User: A tyrosine at the end of a helix stands out on this target, a TIGR04076 family protein from Candidatus Thorarchaeota. How does this minibinder meet it?

Target: MKGRVKITVIKTFSPEEVFGHEILRDGKPIQACSYEVGEEFIMDHHLNRPKEFCGQAWHDLYNTLMIYYYGGDYDYPEPGVTYQPCSDGIRPVIFKIEKMRE

Starting binder: GETWYRIGRYTIAESNFRKLLQDYGAKFAAIMNEPSPKDRRDDLEDYRYLFSRFVALVGEDEASARFMLRVIREELSPEFYAFYLDVLASQ

Here is the predicted structure of the unmutated complex.
Amino acid sequence: MKGRVKITVIKTFSPEEVFGHEILRDGKPIQACSYEVGEEFIMDHHLNRPKEFCGQAWHDLYNTLMIYYYGGDYDYPEPGVTYQPCSDGIRPVIFKIEKMRE
Amino acid sequence: GETWYRIGRYTIAESNFRKLLQDYGAKFAAIMNEPSPKDRRDDLEDYRYLFSRFVALVGEDEASARFMLRVIREELSPEFYAFYLDVLASQ
Repeated sequence: MKGRVKITVIKTFSPEEVFGHEILRDGKPIQACSYEVGEEFIMDHHLNRPKEFCGQAWHDLYNTLMIYYYGGDYDYPEPGVTYQPCSDGIRPVIFKIEKMRE
Repeated sequence: GETWYRIGRYTIAESNFRKLLQDYGAKFAAIMNEPSPKDRRDDLEDYRYLFSRFVALVGEDEASARFMLRVIREELSPEFYAFYLDVLASQ
């Protein structure tokens, strides 16, 4: 199998950071996702979602992970590295996806 | 050298694209072998969502779509081929 792929949490955004104000759900402000910035997830050929990984973000990243694992590339911003947000427009998270070499 | 294909914005060598398709097929087979009907149904729903998005990306490029069809039809299981056709019909 080709090499492993690493996901790194680069940044989380609260709704206040995105919109300049809170967004309420059932009278309570929506919080940023609870990832720790710098948190890493290393994927092998099984490509199973890590237990604490958001299901929506997993769906957003999965095809990139598969393509990278099998040697595909886009070279943006550089070979073997890309950045991809989750599709949550209210409290987005930015991920780094990179091919691991040995 | 080797032929390259486009999947959305990405490019991939033909041999690696074949391995990727084989992996999708193997994951499908594993789900269909799950003995719990509820777990099988839940896993298949999630897998279908993921695979449908992949199929859509490949479909943006005619040559890639033709290669995918050929590999699945000629090299992978008849059950996965039927599933793939069903996904295409729902696109």

Model: That is the target's Tyr70. Two binder helices lie against the target's His59 to Tyr70, while a binder strand meets the following loop. All structures and outcomes here are computational predictions, not measurements. Each trial mutates the current lead, initially the starting binder.

User: Is the p.Tyr10Trp and p.Lys27Asn variant predicted to bind more strongly?

Model: No, far more weakly. Trp10 keeps the strand's packing but loses the hydrogen bond to target Thr64. In the first helix, Asn27 loses the bond to target His45's backbone. Either loss could matter.

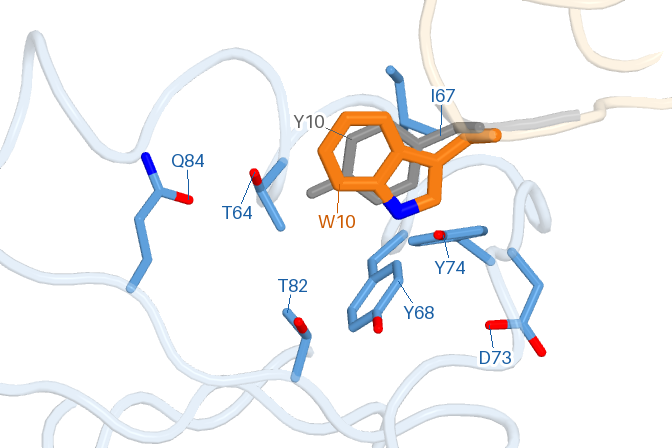
p.Tyr10Trp near target Thr64, Ile67 and Tyr74, with the old side chain gray, the new orange and the target blue. Each close-up shows one of several predicted models, with close polar atoms joined by dashes; the text follows the consensus of the predictions, so the two can differ.

User: With p.Arg9Lys, does the binder become less sticky?

Model: No, it is predicted to be about as sticky. Both long, positive side chains rest against target Tyr74 from a binder loop.

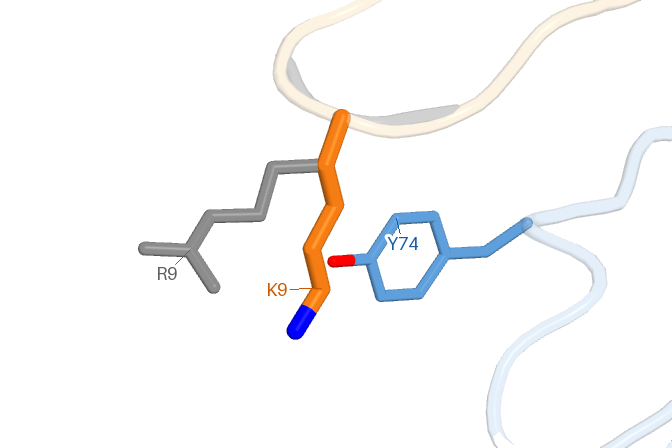
p.Arg9Lys beside target Tyr74.

User: Would p.Leu20Lys with p.Asp23Pro make binding worse or better?

Model: Much worse, by prediction, with no reliable placement of the binder. Leu20 touches target Met66, Ile67 and Tyr70, and Asp23 hydrogen-bonds to that tyrosine. Burying a charge or putting proline in a helix could each disrupt this.

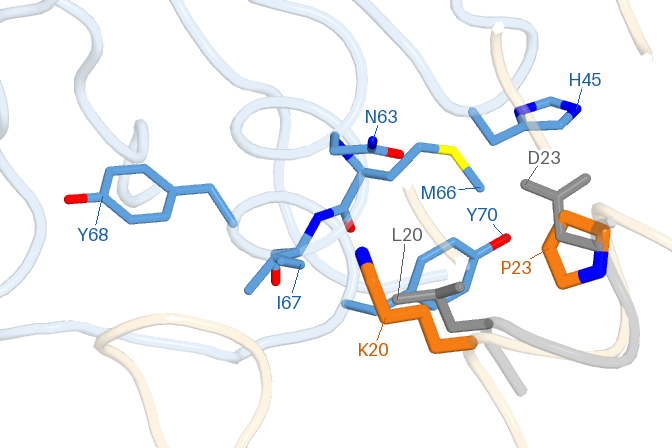
p.Leu20Lys and p.Asp23Pro overlaid on the earlier pose, near target Met66, Ile67 and Tyr70.

User: Does p.Ile12Ser with p.Lys27Leu strengthen binding?

Model: No, predicted binding is far weaker and the pose uncertain. Serine probably cannot replace Ile12's bulk against target Tyr70 and Gly72, and leucine cannot make Lys27's hydrogen bond. Their effects cannot be separated.

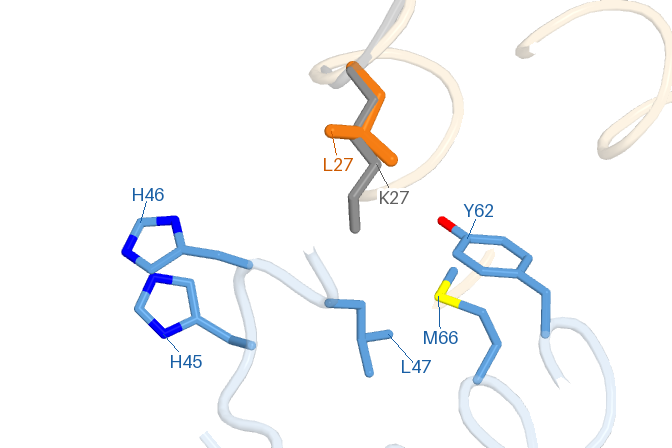
p.Lys27Leu overlaid on the earlier pose, near target His45 and Tyr62.

User: Is the binder less sticky with p.Leu20Glu?

Model: Yes, much less in the prediction. Glutamate still touches target Met66 and Tyr70 but loses Ile67. This greasy patch probably suits a charge poorly.

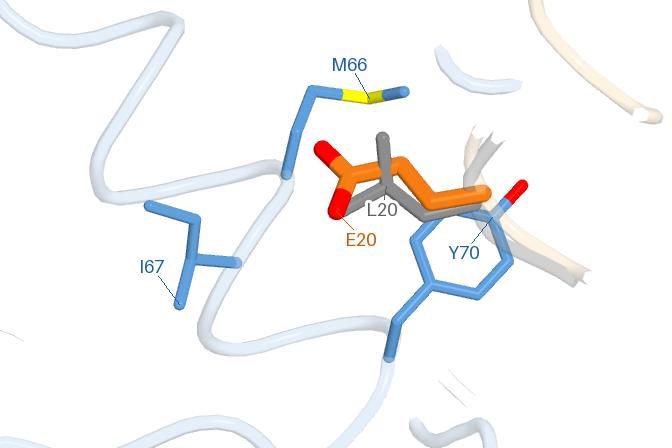
p.Leu20Glu against target Met66, Ile67 and Tyr70.

User: Would p.Leu20Met with p.Tyr47Trp hurt or help?

Model: It is predicted to help, and becomes the current lead. Nonpolar Met20 keeps leucine's contacts. In the second helix, Tyr47 has no consistent contact, whereas the larger Trp47 grazes target Tyr62, which binder Tyr24 stops touching. Neither mutation can be credited alone.

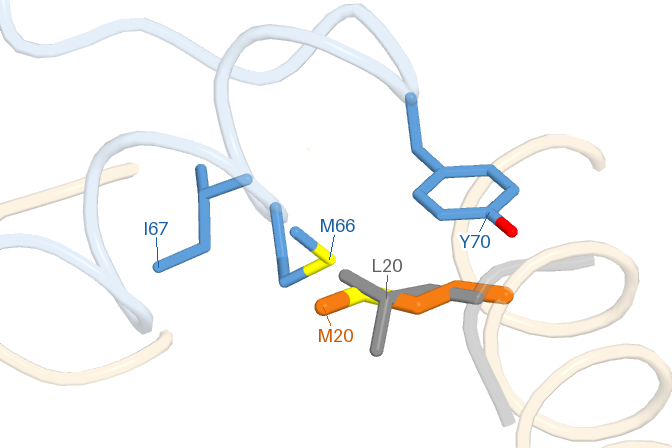
p.Leu20Met against target Met66, Ile67 and Tyr70.

User: Does p.Met20Arg with p.Arg53Lys bind more strongly?

Model: No, far more weakly, as modelled. Arg20 gains a hydrogen bond to target Asn63 but leaves Ile67, while Lys53 loses the second helix's bond to target His59's backbone. Lost nonpolar packing plausibly contributes.

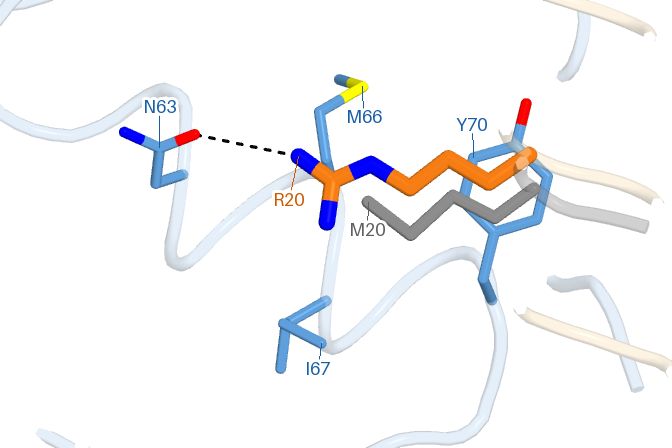
p.Met20Arg near target Asn63, Met66, Ile67 and Tyr70.

User: Does p.Lys19Glu reduce stickiness?

Model: No, the binder is predicted to become stickier, and this is now the current lead. Position 19, in the first helix, trades contact with target Tyr70 for a salt bridge to target Lys2, which binder Asp23 also engages. Matching that positive charge likely explains the gain.

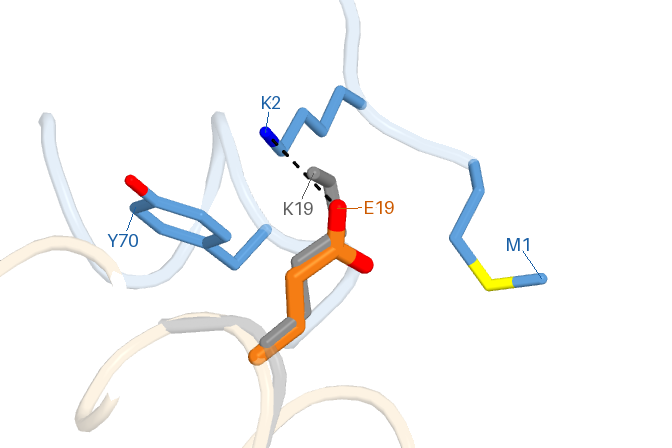
p.Lys19Glu near target Lys2 and Tyr70.

User: Would p.Ala82Arg be worse or better?

Model: Neither, by prediction. In the fourth helix, neither residue makes lasting contact with the target.

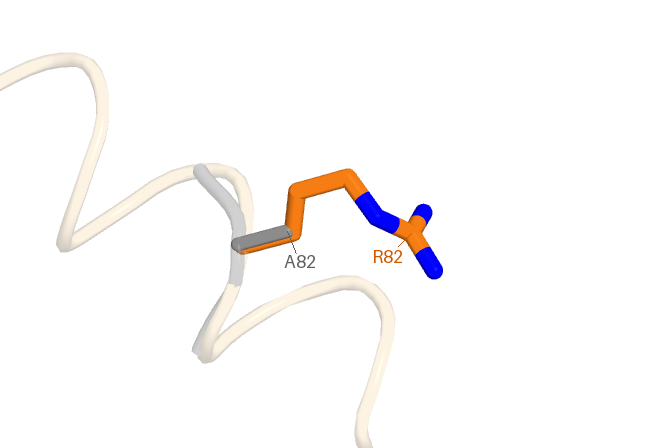
p.Ala82Arg, with no target residue close enough to draw.

User: Does p.Met20Lys with p.Tyr49Trp bind more strongly?

Model: No, predicted binding is far weaker. Lys20 keeps target Tyr70 but loses Met66 and Ile67, while Trp49 retains the second helix's aromatic contact with target His59. The lysine is the likelier cause, though it is not isolated.

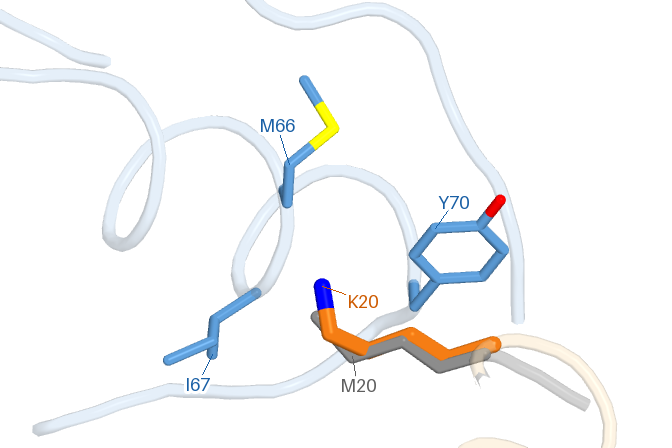
p.Met20Lys near target Met66, Ile67 and Tyr70.

User: Is the binder less sticky with p.Asp23Glu and p.Phe54Tyr?

Model: No, about equally sticky in the model. Glu23 gives up the salt bridge to target Lys2 and the hydrogen bond to Tyr70, but touches Met66. Tyr54 rests on target Asn63 as phenylalanine does. New bonds to that asparagine from binder Tyr24 and Leu50's backbone may compensate.

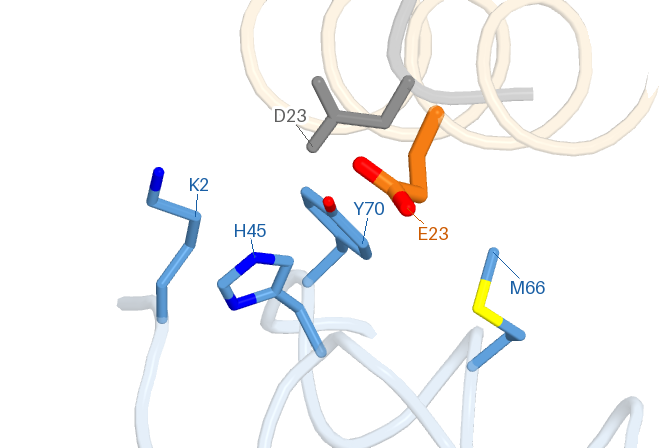
p.Asp23Glu near target Lys2, Met66 and Tyr70.

User: Would reverting with p.Met20Leu hurt or help?

Model: Neither, as computed, so Met20 stays. Leucine covers the same patch. Binder Asp23 loses its salt bridge, while binder Tyr24 regains target Tyr62 and Asn63. This hints that Trp47 supplies the earlier paired gain, although Glu19 is now present too.

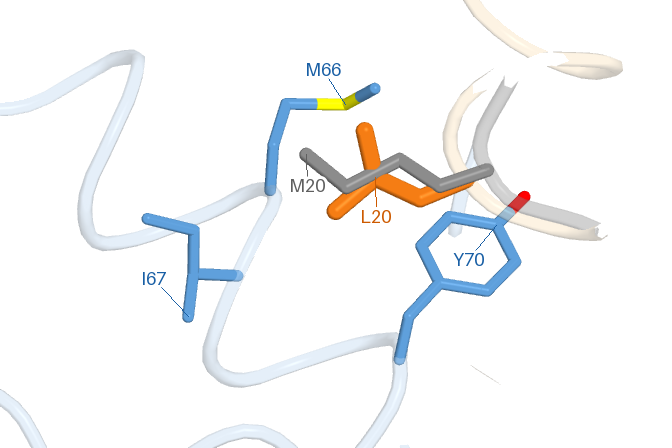
p.Met20Leu against target Met66, Ile67 and Tyr70.

User: Does p.Glu60Gln strengthen binding?

Model: No, predicted binding is comparable. This second-helix position has no regular target contact, charged or neutral.

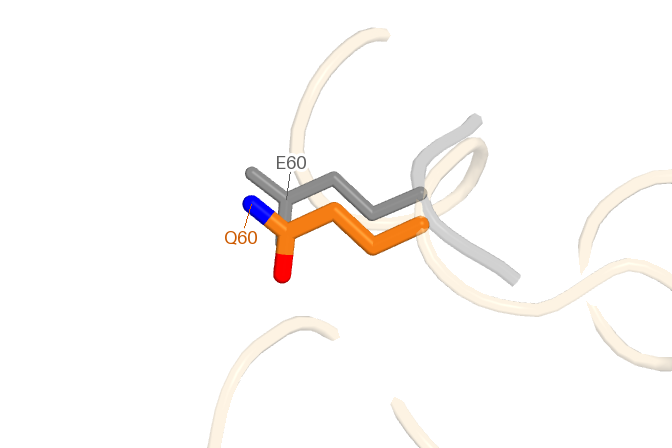
p.Glu60Gln, with no target residue close enough to draw.

User: Do p.Ile12Tyr and p.Asp46Glu together reduce stickiness?

Model: Yes, greatly, in a prediction that yields no dependable pose. Tyrosine may crowd Ile12's place beside target Tyr70 and Gly72, or the longer glutamate may disturb Asp46's hydrogen bond to target His59.

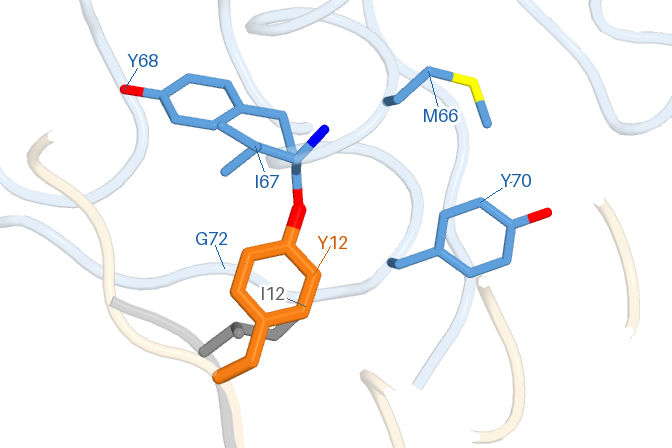
p.Ile12Tyr near target Tyr70 and Gly72.

User: Would p.Asn16Asp with p.Leu57Asp be worse or better?

Model: Neither, by prediction. In the first helix, Asp16 still touches target Tyr70, but its hydrogen bond moves from that residue's backbone to Met1's. Asp57 replaces leucine's packing against target Asn63 with a hydrogen bond. Both may be even trades.

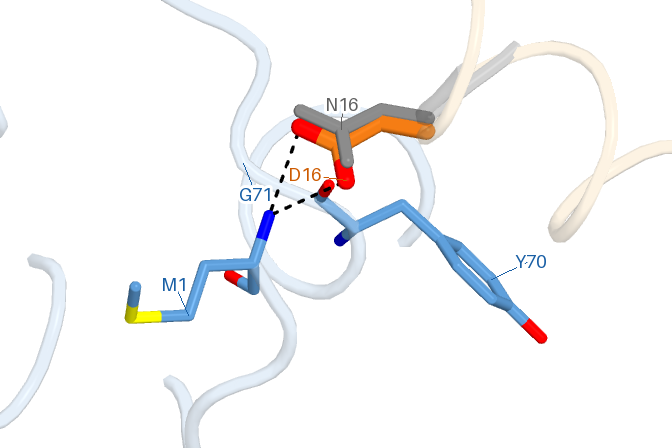
p.Asn16Asp near target Met1 and Tyr70.

User: Does p.Tyr10Leu bind more strongly?

Model: No, it is predicted to bind more weakly. Leucine still touches target Thr64, Ile67, Tyr68, Asp73 and Tyr74, but cannot hydrogen-bond to Thr64, and binder Arg9's new bond to Tyr74 does not appear to compensate. Tryptophan also loses the Thr64 bond, suggesting that tyrosine's hydroxyl matters.

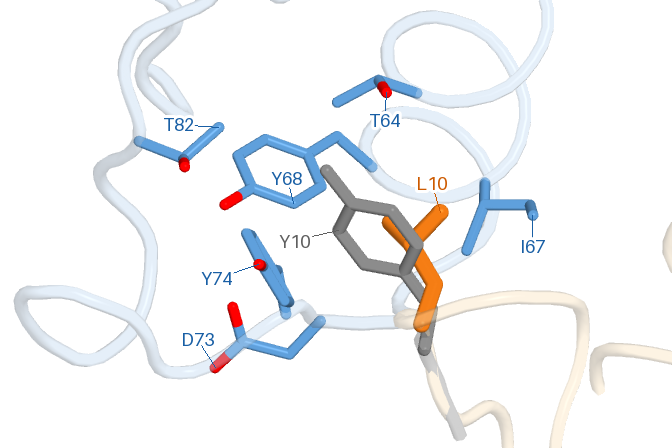
p.Tyr10Leu among target Thr64, Ile67, Tyr68, Asp73 and Tyr74.

User: Is the binder less sticky with p.Asn16Thr?

Model: Yes, predicted stickiness falls sharply. Threonine touches target Tyr70 but makes no backbone hydrogen bond, unlike asparagine or aspartate. It may be too short, and its branched shape suits helices poorly.

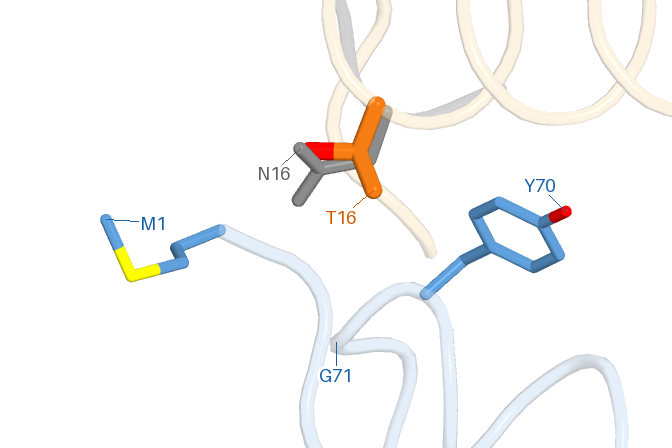
p.Asn16Thr near target Met1, Tyr70 and Gly71.

User: Would p.Arg9Val hurt or help?

Model: Neither, as modelled. Valine also leans on target Tyr74, so this contact seems not to need a charge.

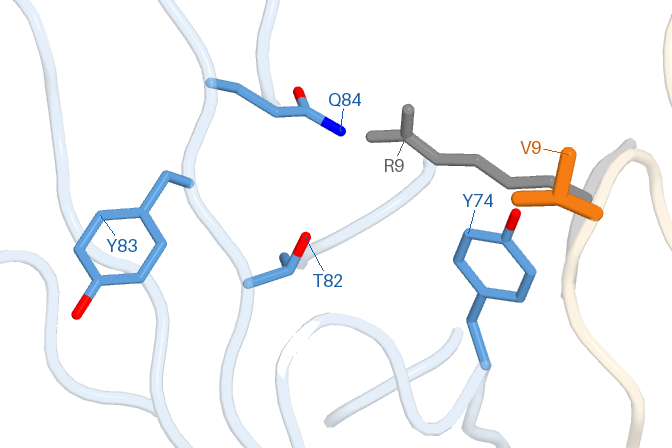
p.Arg9Val beside target Tyr74.

User: Which design comes out best?

Model: The one carrying p.Lys19Glu, p.Leu20Met and p.Tyr47Trp, predicted to bind better than the start. Its interface is confidently modelled, and here Trp47 hydrogen-bonds to target Tyr62.

Final binder: GETWYRIGRYTIAESNFREMLQDYGAKFAAIMNEPSPKDRRDDLEDWRYLFSRFVALVGEDEASARFMLRVIREELSPEFYAFYLDVLASQ

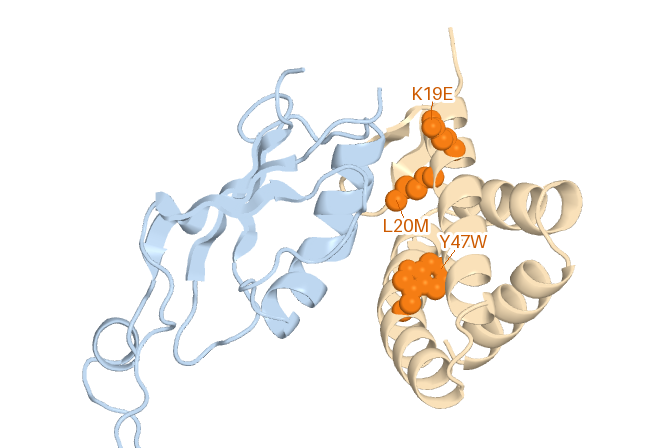
The final complex, with the target pale blue, the binder pale orange and the changed side chains as orange spheres.

User: What does this target want from a binder?

Model: The predictions favor methionine or leucine at binder position 20, covering target Met66, Ile67 and Tyr70, and glutamate at 19, facing target Lys2. They favor tyrosine at 10, bonding to target Thr64, and asparagine, or possibly aspartate, at 16, reaching the target backbone. Less certainly, since these change only in pairs, they favor Trp47 beside target Tyr62, Ile12 beside target Tyr70, and Asp46 and Arg53 at target His59. Binder positions 9, 60 and 82 tolerate the substitutions tried. The predictions argue against a charge at 20, losing the hydrogen bonds at 10 or 16, and probably proline within the first helix.